# Fitting a nanobody to an archaeal DUF91 protein

An aspartate sits on one strand of our target, a charged residue beside a stretch of isoleucines and valines. The target is a DUF91 domain-containing protein from a Thermoprotei archaeon, possibly just one domain of it, and the binder is a nanobody.

Target sequence: MYHGLKGSKVEVDVIIREGEVVAIEAESYAEEEDVDALALKTRYLERILGKRVAKAYIVAVNISKEALKRAKELGIEAISGNTVG

Starting nanobody: QVQLQESGGGLVQPGGSLRLSCAASGSIDGIVVLGWYRQDPGKGRELVALITFSGKRVYAGSVKGRFTISRDNAKNTVYLEMSSLKPEDTAVYYCNALQLQEDLSLENFWGQGTQVTVSS

This is the structural model for those sequences.
């Protein structure tokens, strides 16, 4: 089951599969603050859904080295065409 | 399990337009991202554009404003409409799918590629 969560301030793709929640964020250029924002969005999603987010992915054309390091620290999986910085 | 078939490549003059198509077939449930990469000889593949299952579209800076990604869910097909083409856009273009697996990992699938050549 796929579900997009819409709002002017919280836009992230949400997939619910067999009761497990996966969050996916897509960016042209992912910086450390985008990773931090995704982490906050997952906490918000958990409160709304009443379920833990089992996986969070950030998919970006470019990702800074700082953002990549931050994603690793927060347990967010990064998928990127390029690492820059 | 996911098969991707590209078409629409060719030779075009600078300033011209092309439309690439990629038809997805096989076990396509769980595809969460579809996209296009391109590759120059002797270089790695670079991400050009992607579209998520909810319809969010993301572009490389070098093609923003000139290329448009879209999809037709009824045909399981993703498109790349390329306009204002430049010699620098010359590359093999690859369709890519990211599919969510039962263990929640994302698996990549690739097409065979289609050549785009922009020259006078």
């Amino acid at each position: 089951m796929y579900h997009g969560l819409k709002g002017s301030k919280v836009e992230v793709d949400v997939i619910i599969r067999e009761g497990e929640v996966v969050a996916i964020e897509a960016e042209s250029y992912a910086e450390e603050e985008d990773v931090d924002a995704l982490a906050l969005k997952t906490r918000y999603l958990e409160r709304i859904l009443g379920k833990r987010v089992a996986k969070a992915y950030i998919v970006a054309v470019n990702i800074s080295k700082e953002a990549l390091k931050r994603a690793k620290e927060l347990g967010i999986e990064a998928i990127s065409g390029n690492t820059v910085g | 399990q996911v098969q991707l078939q590209e078409s629409g490549g060719g030779l075009v003059q600078p300033g011209g337009s092309l439309r690439l198509s990629c038809a997805a077939s096989g076990s396509i449930d769980g595809i969460v991202v579809l996209g296009w990469y391109r590759q120059d000889p002797g270089k790695g593949r670079e991400l050009v554009a992607l579209i998520t299952f909810s319809g969010k579209r993301v572009y490389a800076g070098s093609v923003k404003g000139r290329f448009t990604i879209s999809r037709d869910n009824a045909k399981n097909t993703v498109y790349l409409e390329m306009s204002s083409l430049k010699p620098e856009d010359t590359a093999v273009y690859y369709c890519n799918a990211l599919q969510l697996q039962e263990d929640l990992s994302l698996e990549n699938f690739w097409g065979q590629g289609t050549q785009v050549t922009v020259s006078s």

Every structure and outcome here is a computed view of the interface, with no lab measurement behind it. Each mutant is built on and compared with the best design so far, the incumbent. Mutations are always in the nanobody, and numbering runs sequentially along each chain rather than following an antibody scheme.

## 1. Asp29 to Ser, Ser54 to Pro, Leu106 to Val

Asp29 in CDR1 grazes the target's Tyr2, Ser54 in CDR2 hydrogen-bonds to its Asp13, and Leu106 in CDR3 rests against its Tyr57 and Ile79. On this prediction, the mutations would make binding much weaker.

Val106 keeps the leucine's partners, and Ser29 brushes target Arg17. Pro54, with neither a hydroxyl nor a backbone NH, loses the bond to Asp13, a plausible cause that this mutant cannot isolate.

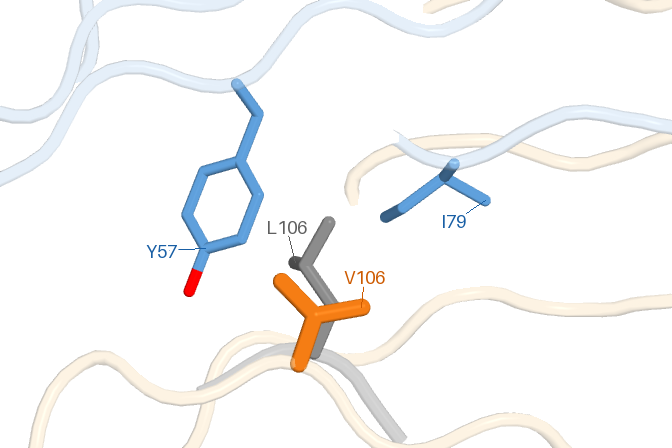
Leu106 to Val, with the old side chain gray, the new one orange, and target Tyr57 and Ile79 blue. Dashes in these pictures mark polar contacts in a single prediction; the text follows the consensus of the predictions, so the two can differ.

## 2. Lys56 to Arg

Lys56 in CDR2 lies against target Ala26 and hydrogen-bonds to its backbone. With arginine, predicted binding holds steady versus the incumbent.

The bond survives while the packing fades, suggesting that either long, positive donor serves. Ties leave the incumbent in place.

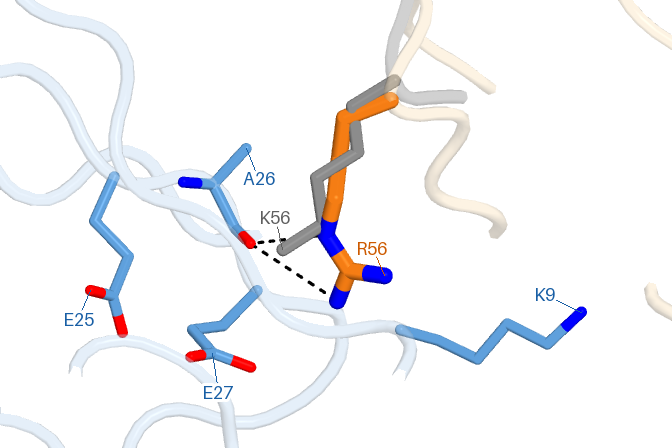
Lys56 to Arg near target Ala26 and Glu27.

## 3. Ser54 to Thr, Leu100 to Ala, Leu104 to Thr

Ser54 bonds to target Asp13. In CDR3, Leu100 covers the target's Ile15 and Val22, and Leu104 meets its Glu20, Val22 and Lys55. With these mutations, the target is expected to find the nanobody a far looser partner.

No reliable bound arrangement emerges, so the new contacts are unknown. Shrinking both leucines may remove too much hydrophobic surface.

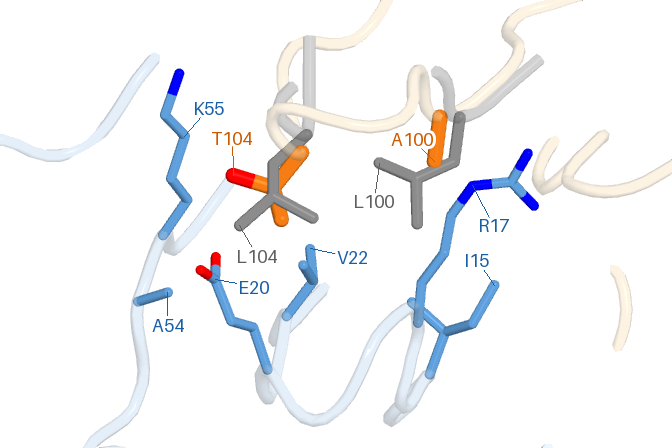
Leu104 to Thr and Leu100 to Ala, with target Ile15, Glu20, Val22 and Lys55.

## 4. Gly30 to Leu, Tyr59 to Phe, Leu104 to Ile

Gly30 in CDR1 skims target Tyr2 and Arg17, the backbone of Tyr59 in CDR2 bonds to target Ser28, and Leu104 sits by target Val22. The modelled effect on target engagement is negligible.

Leu30 settles against Tyr2 and Arg17, and Ile104 adds target Ala54, but Leu100 loses its backbone bond to Arg17. Gains and losses may cancel.

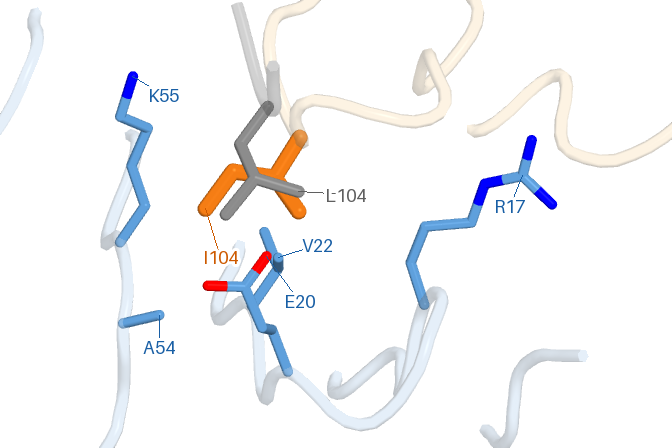
Leu104 to Ile among target Glu20, Val22, Ala54 and Lys55.

## 5. Gly30 to Arg, Val32 to Tyr, Gln101 to Leu

Gly30 and CDR3's Gln101 only brush target Arg17, while CDR1's Val32 nestles against target Ile15 and Ile24. The prediction is that this set would weaken binding.

Arg30 brings a positive charge close to the equally positive Arg17, Tyr32 misses Ile24, and Leu101 finds no lasting partner. Leu100's backbone bond also goes. Repulsion and an oversized ring could both contribute.

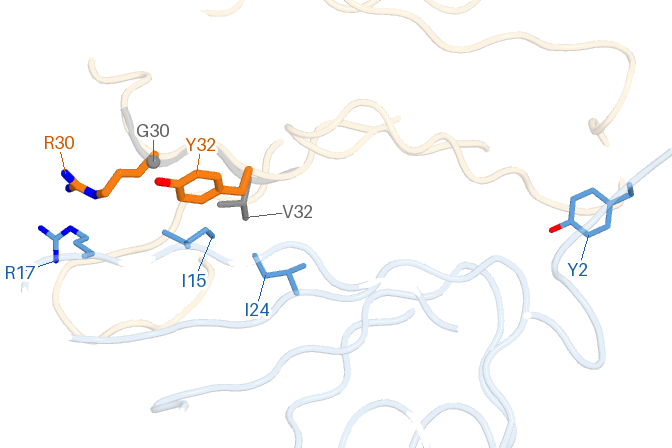
Val32 to Tyr and Gly30 to Arg, with target Ile15, Arg17 and Ile24.

## 6. Tyr59 to Phe

Tyr59, backbone-bonded to target Ser28, now sheds its hydroxyl with no other change. Computed binding stays level with the incumbent.

Phe59 makes the same bond, so the hydroxyl appears dispensable.

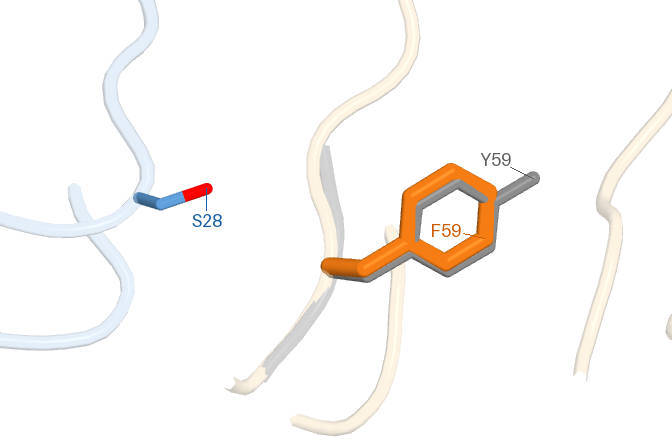
Tyr59 to Phe beside target Ser28.

## 7. Ser54 to Ala, Val58 to Phe, Ser105 to Thr

Ser54 bonds to the target's Asp13, CDR2's Val58 lies along its Ala26, Glu27 and Ser28, and CDR3's Ser105 grazes its Tyr57. Engineered together, these mutations are predicted to give the target a looser partner.

Phe58 and Thr105 keep the same neighbors, but Ala54 drops its hydrogen bond, as do Thr52 (to target Asp13), Lys56 and Tyr59. New CDR3 contacts with target Val59 and Arg17 do not compensate. The missing hydroxyl or the bulky ring may unseat CDR2.

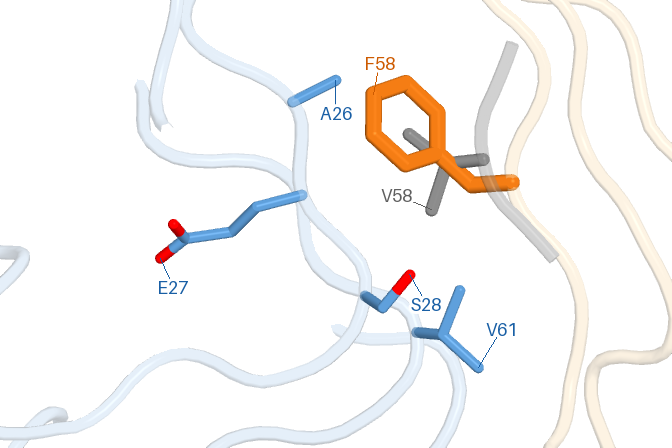
Val58 to Phe along target Ala26, Glu27 and Ser28.

## 8. Tyr59 to Asn

Tyr59, whose backbone holds target Ser28, trades its ring for a small amide. Predicted target engagement is comparable to the incumbent's.

The bond persists again, as one would expect if the main chain does the work here.

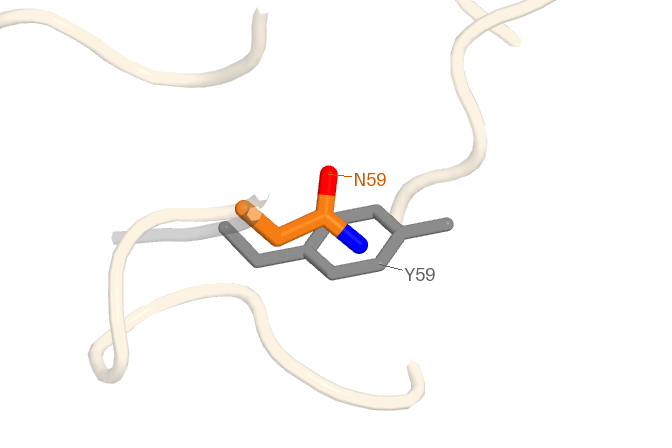
Tyr59 to Asn, with no target residue near enough to draw.

## 9. Asp29 to Met

Asp29 makes only glancing contact with target Tyr2. On this prediction, methionine would leave binding about the same.

Met29 has no stable contact, suggesting a peripheral position. Elsewhere, Leu98 picks up target Val59 without evident benefit.

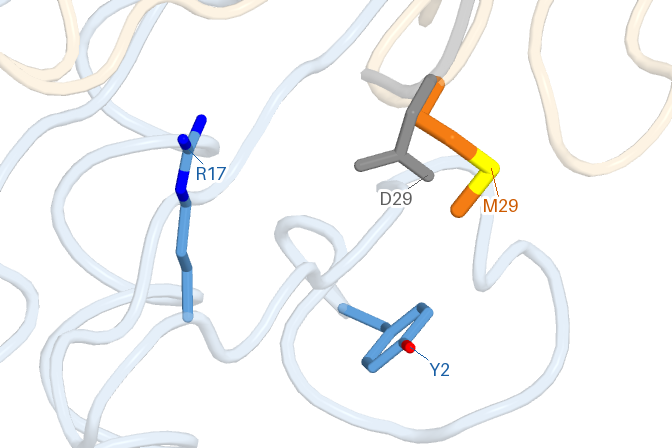
Asp29 to Met, with target Tyr2 and Arg17.

## 10. Leu106 to Tyr

Leu106 rests on target Tyr57 and Ile79, and its backbone bonds to that tyrosine. With this mutation, modelled binding deteriorates sharply.

Tyr106 touches both partners but loses the bond, and Val32 parts from target Ile15, although other contacts form. The larger ring probably shifts how the nanobody sits.

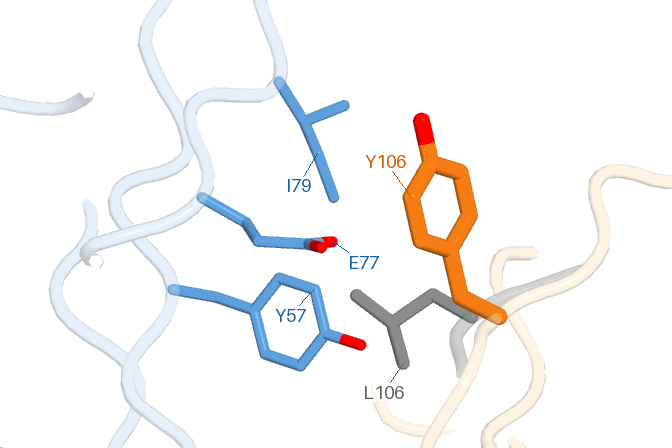
Leu106 to Tyr near target Tyr57, Glu77 and Ile79.

## 11. Leu98 to Thr

Leu98 in CDR3 leans on target Ile79. If threonine replaces it, the target is expected to find the nanobody a much looser partner.

Thr98 makes no sustained contact, and Leu100's new packing against target Arg17 is no rescue. Threonine is probably too short and polar for this hydrophobic spot.

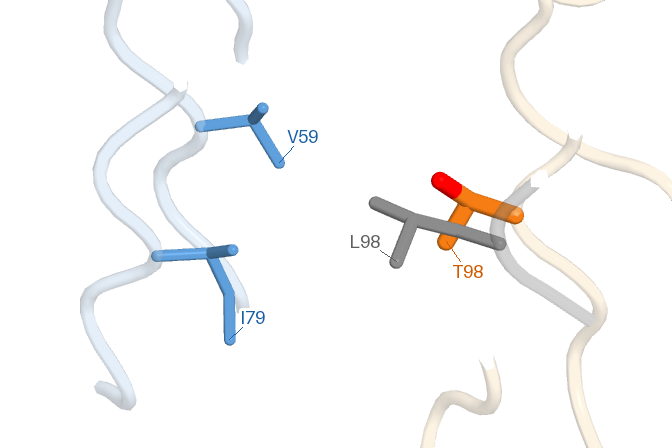
Leu98 to Thr, with target Val59 and Ile79.

## 12. Ser54 to Gly

Ser54, hydrogen-bonded to target Asp13, loses its side chain altogether. Predicted target engagement improves, and this mutant becomes the incumbent.

Gly54 bonds to Asp13 through its backbone instead. Glycine's flexibility may let the loop turn an NH toward the carboxylate. Proline lacks that NH, and alanine and threonine are less flexible, though those three appear only alongside other mutations.

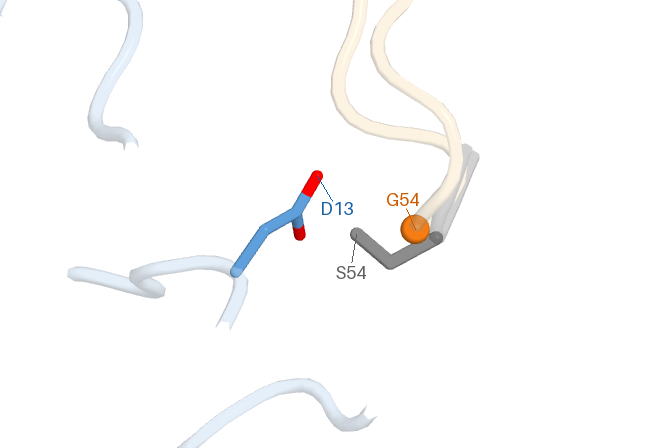
Ser54 to Gly beside target Asp13.

## 13. Phe53 to Leu, Arg57 to Ala, Glu102 to Arg

In CDR2, Phe53 touches target Tyr2, while the nanobody's Arg57 has no regular target contact, and neither does Glu102 in CDR3. On this prediction, the trio would make binding stronger, and all three carry forward with Gly54.

Leu53 still meets Tyr2, Ala57 stays clear, and Arg102 just reaches target Arg17. These contacts do not explain the gain, and no single mutation can claim it.

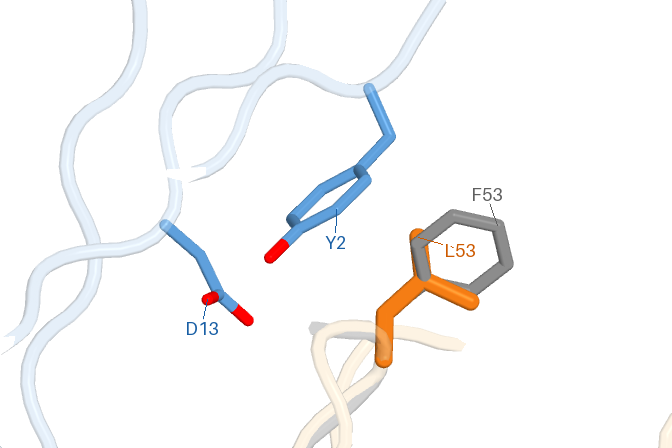
Phe53 to Leu, with target Tyr2 and Asp13.

## 14. Gly30 to Phe

In the incumbent, Gly30 lightly touches target Arg17. With phenylalanine, computed binding improves, and the mutation is kept.

Phe30 lies against target Ile15 and Arg17, while Leu53 leaves target Tyr2. Covering Ile15 may be the advantage, since neither leucine nor arginine does so here, although both come with other mutations on an earlier incumbent.

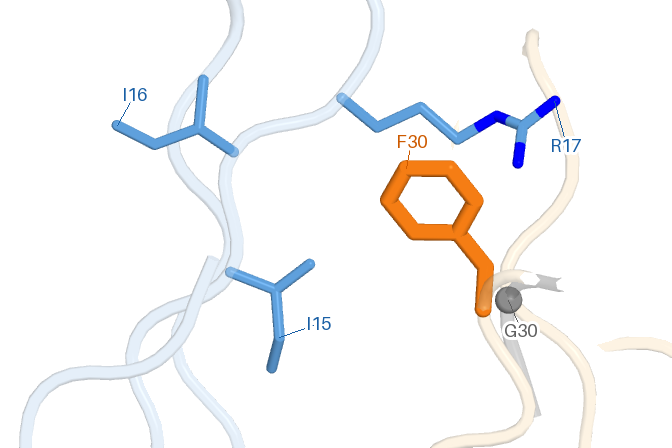
Gly30 to Phe near target Ile15, Ile16 and Arg17.

## 15. Leu100 to Phe

Leu100 covers target Ile15 and Val22. With phenylalanine built in, the nanobody is predicted to be a far looser partner, so leucine stays.

Phe100 adds target Ile24 and Tyr57 and a backbone bond to target Arg17, yet Leu53 loses a backbone bond to target Asp13. The ring may act as a wedge, gaining local contact at CDR2's expense.

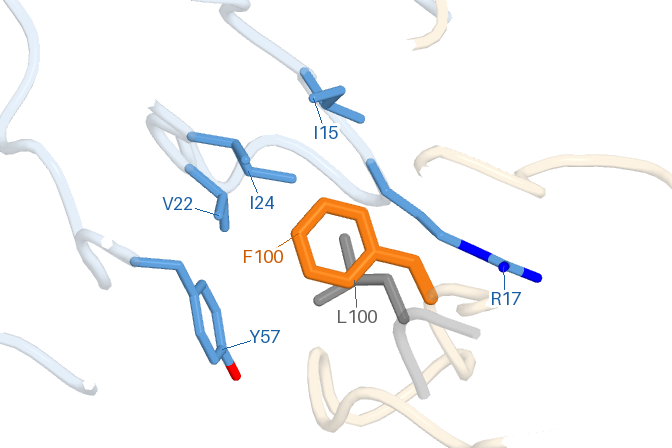
Leu100 to Phe among target Ile15, Val22, Ile24 and Tyr57.

## 16. Ser105 to Arg

Ser105 sits at the fringe of target Tyr57. With arginine there, modelled target engagement is essentially unchanged, and serine remains.

Arg105 also only skims that tyrosine, so the side chain probably points toward solvent.

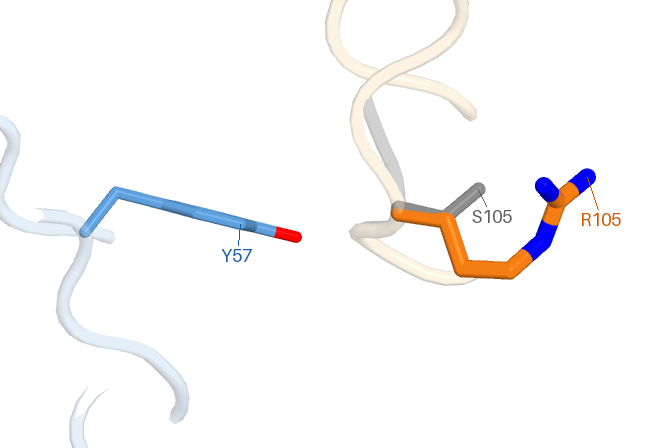
Ser105 to Arg beside target Tyr57.

## What this target wants

The best design is mutant 14, carrying Gly30 to Phe, Phe53 to Leu, Ser54 to Gly, Arg57 to Ala and Glu102 to Arg. Its interface is confidently modelled, and its predicted binding is far better than the starting nanobody's.

Final sequence: QVQLQESGGGLVQPGGSLRLSCAASGSIDFIVVLGWYRQDPGKGRELVALITLGGKAVYAGSVKGRFTISRDNAKNTVYLEMSSLKPEDTAVYYCNALQLQRDLSLENFWGQGTQVTVSS

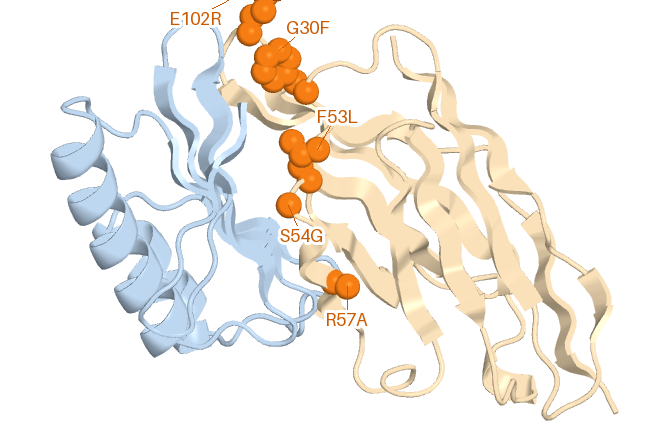
The final complex, with the target pale blue, the nanobody pale orange and side chains that differ from the start as orange spheres.

The predictions favor a CDR2 that offers hydrogen bonds to target Asp13, through Thr52 and the backbones of Leu53 and a flexible Gly54. Nearby, Lys56 bonds to target Ala26 and pairs with target Glu27, compact Val58 lies alongside, and position 59 tolerates varied side chains. Framework residues Tyr37 and Leu47 add packing around target Gly81.

Across the target's hydrophobic strands, they favor nonpolar side chains of fitting size: Phe30 and Val32 over target Ile15, Leu100 and Leu104 around target Val22, and Leu106 on target Tyr57 and Ile79. Leu98 also looks worth keeping, though it is not among the final model's main contacts. Positions 29 and 105 seem to offer little.

The changes to avoid are aromatic rings at 100 or 106, a small polar residue at 98, and probably anything that pulls CDR2 from target Asp13, even if it adds contacts elsewhere.